# Fitting a minibinder to the active-site face of thioredoxin

How does a small protein grip a surface made mostly of loops? This site on thioredoxin, from a leotiomyceta fungus, mixes greasy tryptophan and proline rings with charged side chains and backbone groups available for hydrogen bonding. A binder must suit all three kinds of chemistry at once.

Target sequence: MSNVVTLKDKAEFDELLKSGRPVAVQAHAEWCGPCKAISPIFEKHSSNTSYSDIVFARFDTDEVADLSQELGIRSIPAFFAFKDGNKVDGVTGANPPALEALLKGLKAPNAEA

Starting binder, 63 residues: ELTVRAGRDPNGDYFFAFEIEDGEAVRLRVPLPPDASPAERERARREAERQARRYLRRRRRRR

This is the structural model for those sequences.
């Protein structure tokens, strides 16, 4: 099960940033082997209740080339963390520990806290 | 030793890509129209391989 929103264009990305919630974005492509290896991990995190305050999204760098260029992506997979419309973190490559650290740093205080 | 793969982007253009051992993948820009002949495709693949080797050599120098 996955709560990852697929972005079809840059306008959808810009709208997500206006939501006021932290956003974690995966940049990927269908041809990318390392992306396929880490995508299930990203999807699993999207269903983790500890990250329920985070909007999880992904976009295909070939489909949304203007966003890919704007984010300065040279290689994929790439992950970006946004808070209040500003990039606050990024990870390049299929690196599960780095991805988890990015999400933990983006996480808002838990309602249980 | 070097594996360069061909693909098609959403605009219908072919492209080439290769994987780096650090769990990254890189897209190469080698022009190849959708109606390219087999000979043109093979020439483009060889050019993509040359570009990939150049990319890897430049990446090493930056480190």
């Amino acid at each position: 099960m996955s709560n990852v929103v697929t972005l079809k264009d840059k306008a959808e990305f810009d709208e997500l940033l206006k939501s006021g919630r932290p956003v974690a974005v995966q940049a990927h492509a269908e041809w990318c082997g390392p992306c396929k290896a880490i995508s299930p991990i990203f999807e699993k995190h999207s269903s983790n209740t500890s990250y329920s305050d985070i909007v999880f999204a992904r976009f295909d760098t070939d489909e949304v080339a203007d966003l890919s260029q704007e984010l300065g992506i040279r290689s994929i997979p790439a992950f970006f963390a946004f808070k209040d419309g500003n990039k606050v973190d990024g990870v390049t490559g299929a690196n599960p520990p780095a991805l988890e650290a990015l999400l933990k740093g983006l996480k808002a205080p838990n309602a249980e806290a | 030793e070097l594996t360069v793969r061909a693909g098609r982007d959403p605009n219908g253009d072919y492209f080439f890509a290769f994987e780096i051992e650090d769990g990254e993948a890189v897209r190469l820009r080698v022009p190849l129209p959708p109606d390219a002949s087999p000979a043109e495709r093979e020439r483009a693949r060889r050019e993509a391989e040359r570009q990939a080797r150049r990319y890897l050599r430049r990446r090493r120098r930056r480190r």

All structures and binding effects here come from computer prediction, not from experiments.

At the start, binder strand 3 makes backbone hydrogen bonds from G23 to target A94 and from A25 to target I76. Binder R5, F15, A17, A25 and R27 gather around target W31, while binder E19 rests on target P34. Each candidate alters the template, the best design so far, and is compared with it. Substitutions always refer to the binder.

## G7->H

G7, in strand 1, has no lasting contact with the target. With histidine, predicted affinity rises, and the candidate becomes the template. H7 packs on target W31, probably supplying a ring surface that glycine lacks. Binder Y55 also gains contact with target R74.

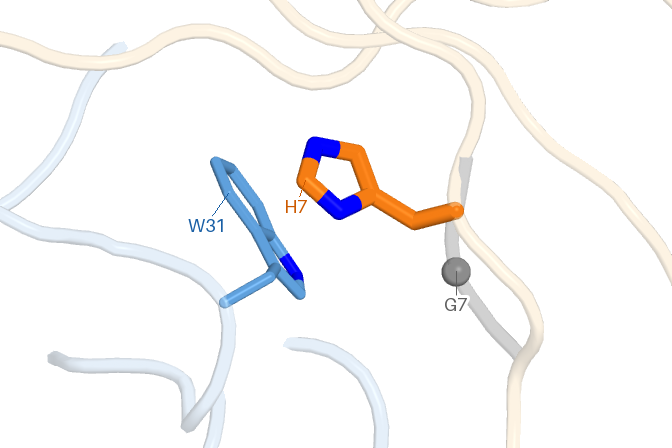
G7->H beside target W31, with the old side chain gray, the new one orange and target residues blue. Throughout, dashed lines are the polar contacts of just the one model drawn; a bond that most other predictions lack is treated as absent in the text.

## A17->Y + A25->R

A17, in strand 2, lies against target W31, while A25 touches target W31 and C32 and bonds to the I76 backbone. Predicted binding is far weaker, and the pair is discarded. The model finds no convincing placement for the binder. Crowding is plausible, though either large side chain could be responsible.

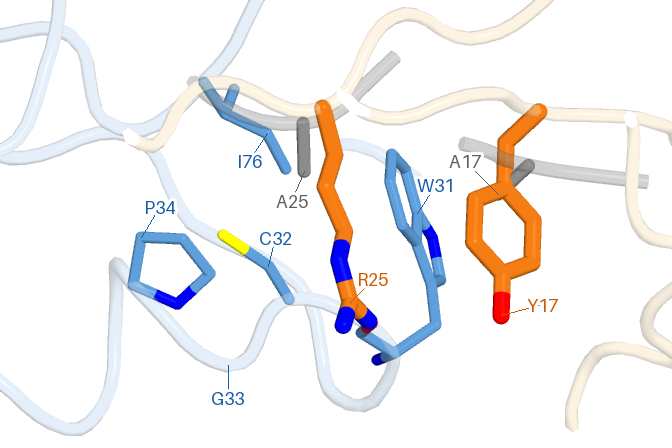
A17->Y + A25->R with target W31, C32, P34 and I76.

## F15->I + A25->L

F15, in strand 2, meets target W31, and A25 sits by target W31, C32 and I76. Predicted affinity falls steeply, so the template stays. No reliable complex emerges. Both positions remain hydrophobic, which suggests that shape matters here too.

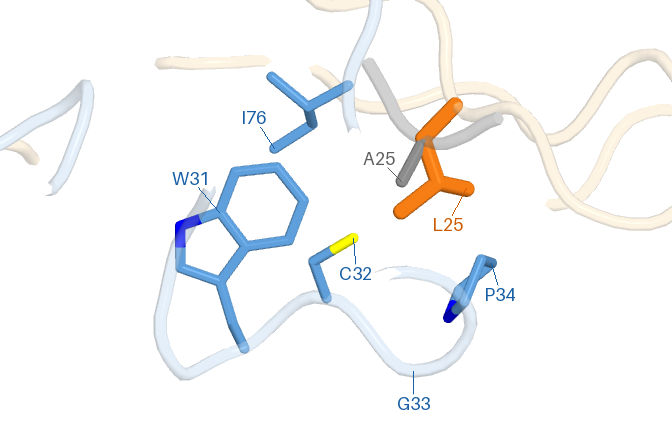
A25->L with target W31, C32, P34 and I76.

## H7->R + R27->Q

H7 rests on target W31. R27, in strand 3, touches target W31 and D62, forms a salt bridge with D62, and bonds through its backbone to target R74. The pair is predicted to diminish binding and is dropped. The binder's position becomes uncertain. Neutral glutamine cannot keep the salt bridge, but losing the histidine ring may also contribute.

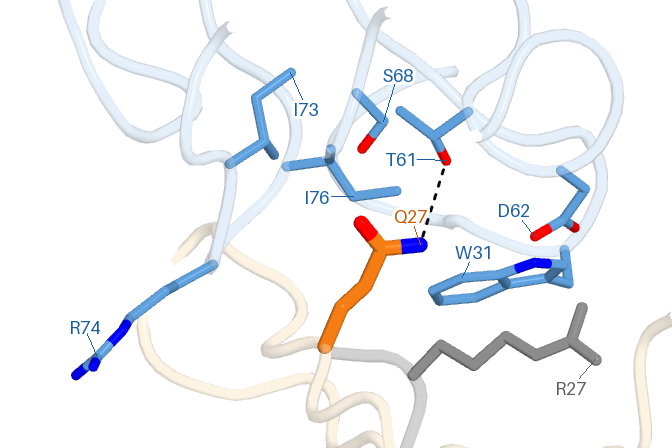
R27->Q with target W31, D62 and R74.

## R27->Y

This candidate changes only the arginine that links target W31, D62 and R74. Predicted binding is much weaker, and R27 stays. With no dependable pose to inspect, the likely explanation is chemical: tyrosine offers a ring to the tryptophan but no positive charge to the aspartate.

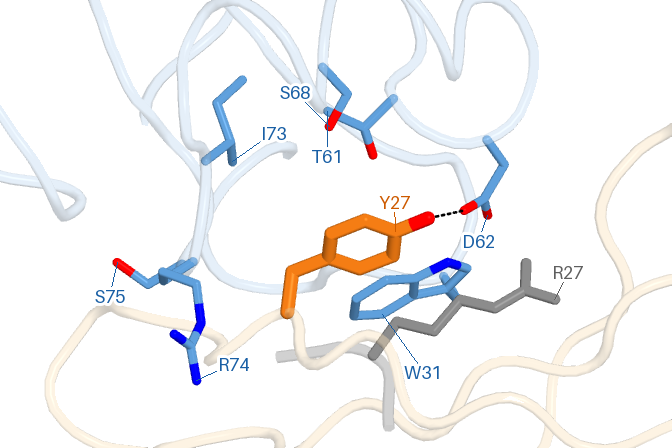
R27->Y with target W31, D62 and R74.

## A25->N + R27->E

A25 adjoins target W31, C32 and I76, and R27 pairs with target D62. Predicted affinity drops sharply, and neither substitution is kept. The model cannot settle on a complex. Glutamate may repel D62, while asparagine may be too large or polar for the alanine's place.

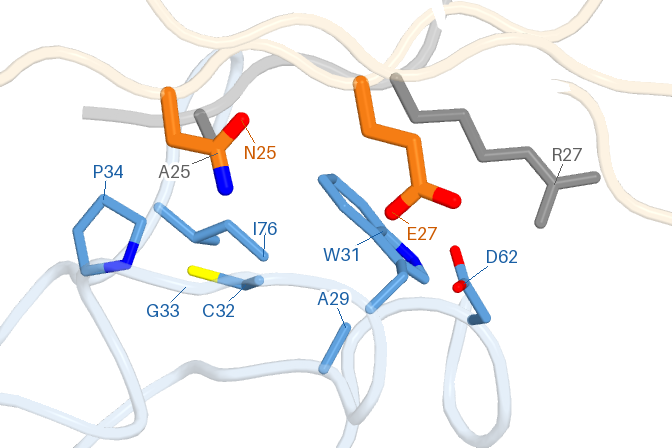
A25->N + R27->E laid onto the earlier design's pose, with target W31, C32, D62 and I76.

## F15->M + A25->E

Both original residues lean on target W31, with A25 also contacting target C32 and I76. The pair is predicted to diminish binding greatly and is set aside. No trustworthy arrangement appears. Removing an aromatic ring and pushing a charge toward nonpolar groups could each be costly.

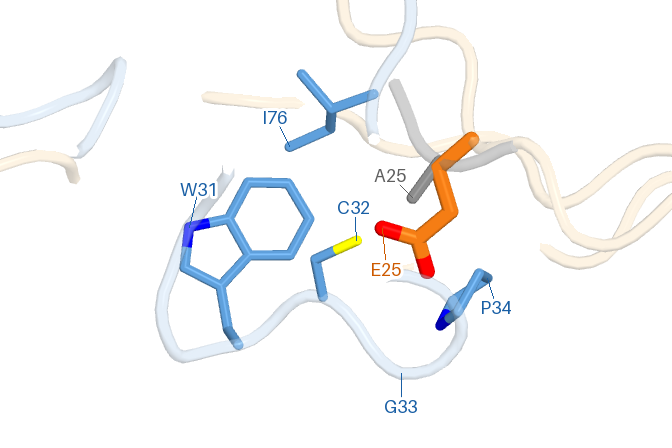
A25->E with target W31, C32, P34 and I76.

## A39->E

A39, in the binder's helix, makes no sustained target contact. Predicted affinity is essentially unchanged, and the template keeps alanine. E39 also stays clear of the target, which probably explains the indifference.

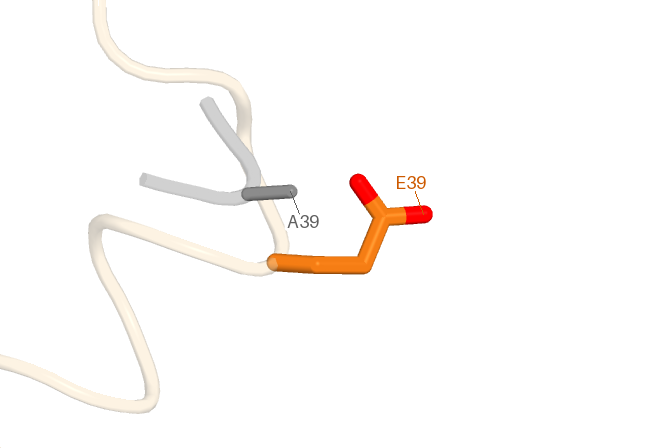
A39->E, with no target residue near enough to draw.

## F15->Y

Tyrosine adds a hydroxyl to the ring that packs on target W31. Predicted binding is weaker, so F15 remains. The docking becomes doubtful. Perhaps the extra polar group lacks room or a suitable partner.

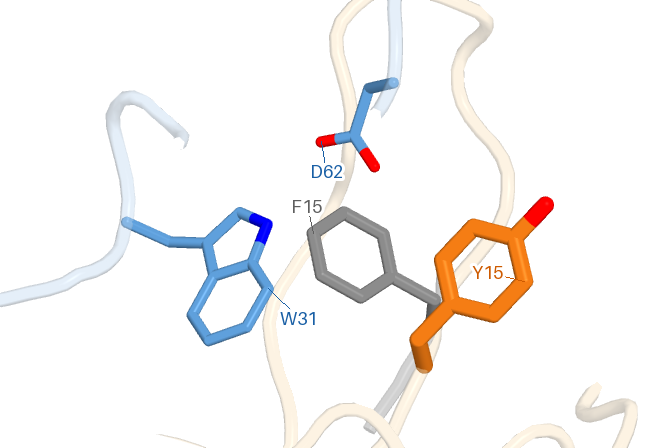
F15->Y with target W31 and D62.

## H7->F

H7 lies against target W31. With phenylalanine, predicted binding holds about level, and histidine is retained. F7 makes the same contact, suggesting that a ring matters more here than histidine's nitrogens.

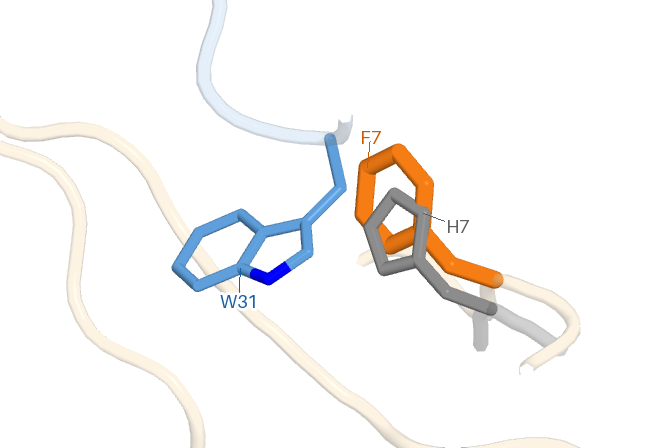
H7->F beside target W31.

## P10->K + R59->W

Neither loop residue P10 nor helix residue R59 engages the target steadily. The pair is predicted to boost binding and enters the template. K10 grazes target E63, W59 finds no regular partner, and binder A25 gains contact with target P34. Attraction between lysine and glutamate may help, but the two substitutions' effects cannot be separated.

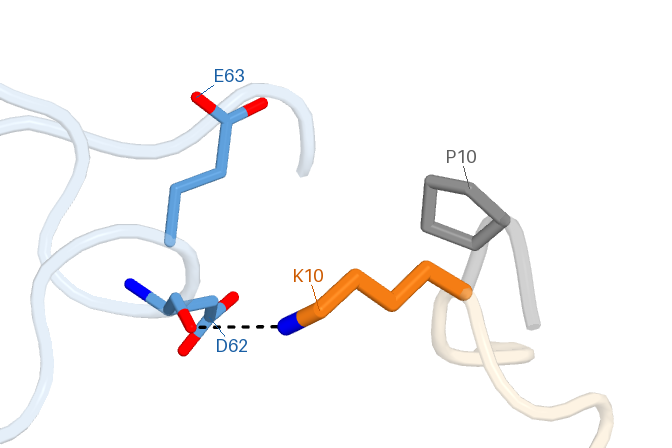
P10->K with target D62 and E63.

## E24->S

E24, in strand 3, hydrogen-bonds to target S75 and touches target S75 and T92. Predicted affinity rises, and serine is carried forward. S24 keeps the hydrogen bond and packs on target S75 and I76. Elsewhere, binder K10 forms a salt bridge with target E63, and binder A25 loses contact with target C32. The shorter side chain may let the strand seat more comfortably.

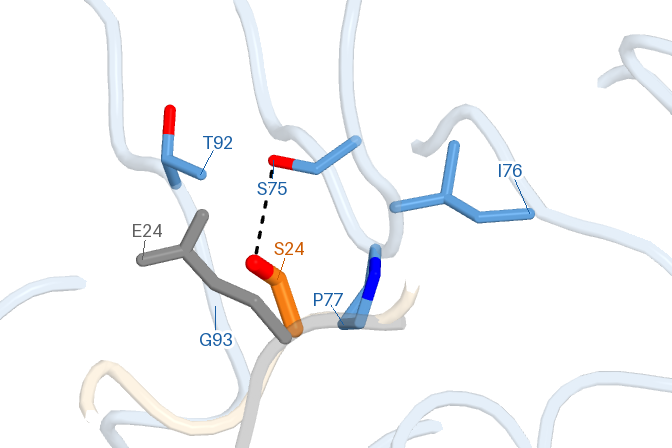
E24->S with target S75, I76 and T92.

## R62->P

R62, near the end of the binder's helix, has no persistent target contact. Predicted affinity falls, and arginine stays. P62 has no such contact either, so the interface offers no explanation. Proline may disturb the helix end, or the lost charge may matter.

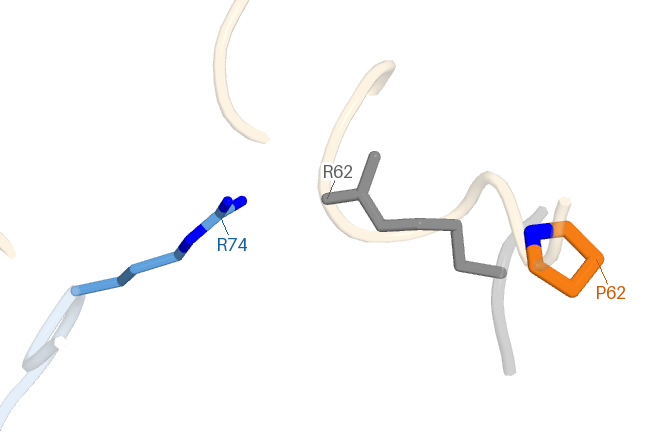
R62->P near target R74.

## D22->Q + R27->E

Loop residue D22 brushes target T92, G93 and A94, while R27 lies on target W31 and pairs with D62. Predicted binding weakens drastically, and the pair is dropped. The model gives no credible pose. Charge reversal opposite D62 is the likelier cause, given the other losses when R27 is replaced, although D22->Q is never tested alone.

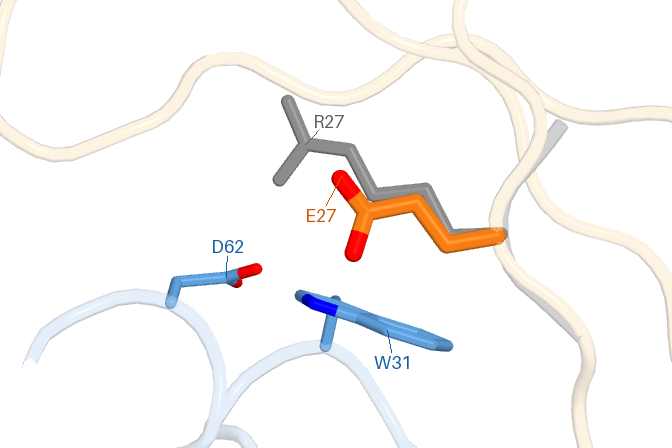
R27->E with target W31 and D62.

## I20->L + P33->G

I20, in strand 2, only skims target S75, and binder P33, in a loop, has no stable target contact. Predicted binding is stronger, and both substitutions join the template. L20 still skims S75, and the new glycine gains no partner. The contacts leave this gain unexplained.

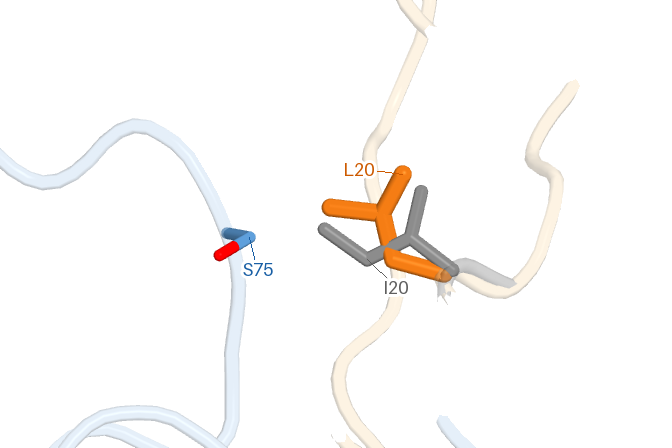
I20->L beside target S75.

## H7->Y

H7 again starts against target W31. Predicted affinity hardly moves, so the template is unchanged. Y7 packs on the same tryptophan, and this position seems to accept several aromatic rings about equally.

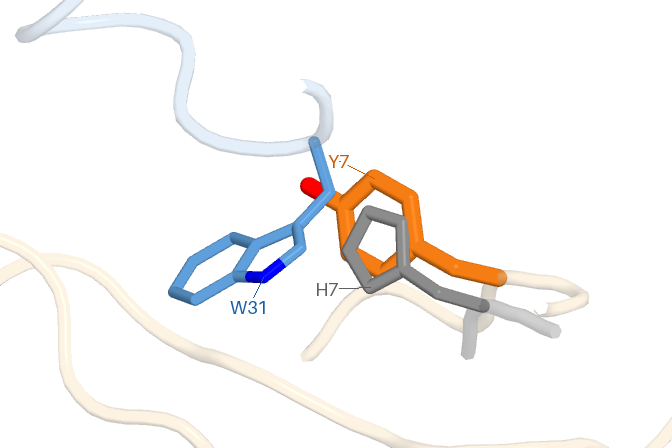
H7->Y beside target W31.

## A25->S

In this template, A25 touches target W31 and shares a backbone hydrogen bond with target I76. Serine is predicted to diminish binding and is not adopted. S25 preserves both interactions, so the cost may lie in placing a hydroxyl in snug, largely nonpolar surroundings.

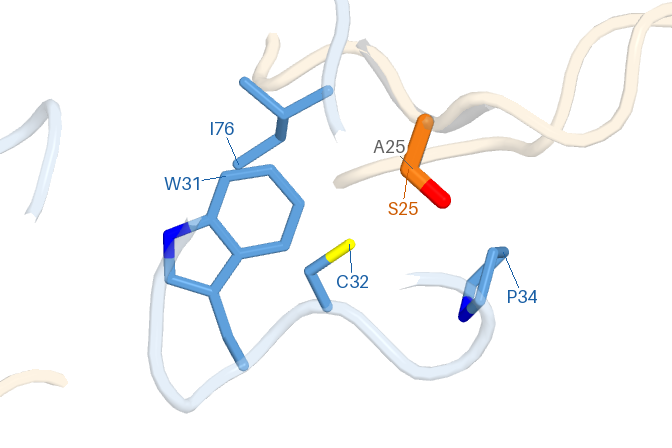
A25->S with target W31, C32, P34 and I76.

## A17->E + P31->G + E49->R + Q51->E

A17 packs on target W31. Binder P31, in a loop, and helix residues E49 and Q51 have no consistent target contacts. Predicted affinity rises, and all four are carried forward. E17 still packs on W31, presumably through its methylene groups, while the other three remain without partners. Binder A25 trades contact with target W31 for P34. No single substitution can be credited, but position 17 evidently has room for more than alanine.

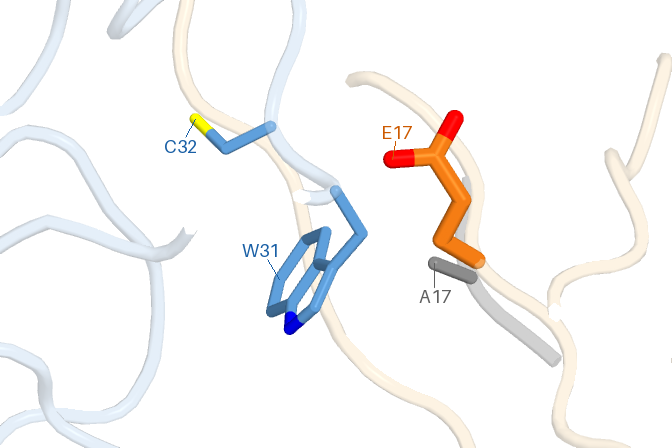
A17->E with target W31 and C32.

## R41->V + R54->A

Both arginines sit in the binder's helix without steady target contacts. Predicted binding is weaker, and both are retained. The replacements gain no contacts, so the cause is unclear. Altered helix stability or overall charge is possible.

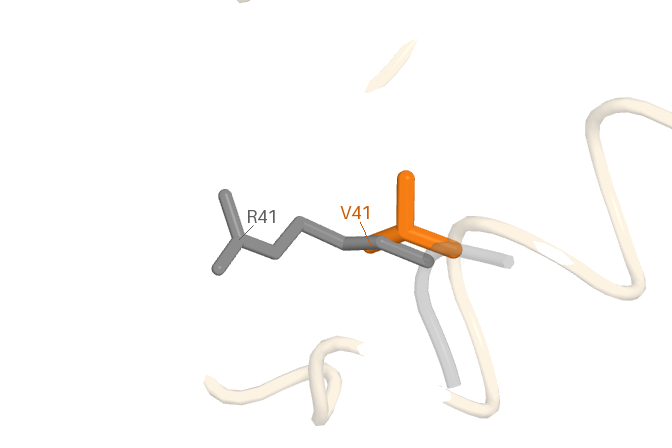
R41->V, with no target residue near enough to draw.

## The resulting design

The best design overall is the template produced by A17->E + P31->G + E49->R + Q51->E. It also carries G7->H, P10->K + R59->W, E24->S and I20->L + P33->G. Its predicted binding is far stronger than the starting binder's, and its interface is modelled with confidence.

Final sequence: ELTVRAHRDKNGDYFFEFELEDGSAVRLRVGLGPDASPAERERARREARREARRYLRRWRRRR

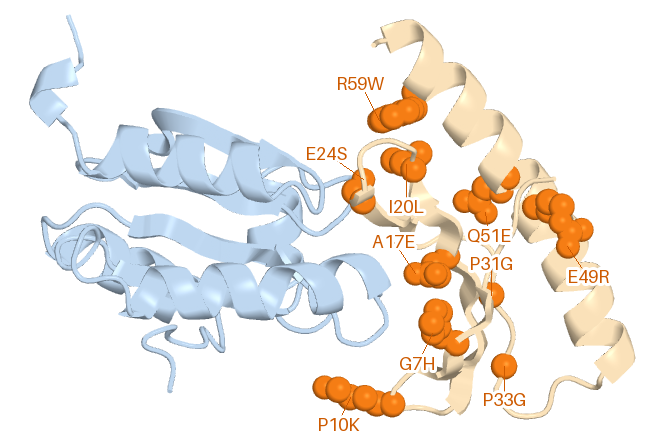
The whole final complex, with the target pale blue, the binder pale orange and side chains that differ from the start as orange spheres.

## What this target wants

The predictions favor surrounding target W31 with binder residues 7, 15, 17 and 27. Position 7 suits an aromatic ring, with histidine, phenylalanine and tyrosine faring alike. Position 15 prefers phenylalanine even to tyrosine, while 17 accommodates alanine or glutamate. Position 27 favors arginine, which both lies on W31 and pairs with target D62. Lysine at binder position 10 adds a salt bridge to target E63, though its separate value is untested.

Along strand 3, the favored design keeps backbone hydrogen bonds from G23 to target A94 and from A25 to target I76. Position 24 does better with a small serine bonded to target S75, which binder V26 also touches. Position 25 favors tiny, nonpolar alanine, which joins binder E19 against target P34.

The predictions argue against removing or reversing the charge at 27, and against adding a hydroxyl at 15 or 25. Larger residues at 25 also look risky, although they appear only alongside other substitutions. Even helix arginines without steady target contacts deserve care, since replacing them can lower predicted affinity.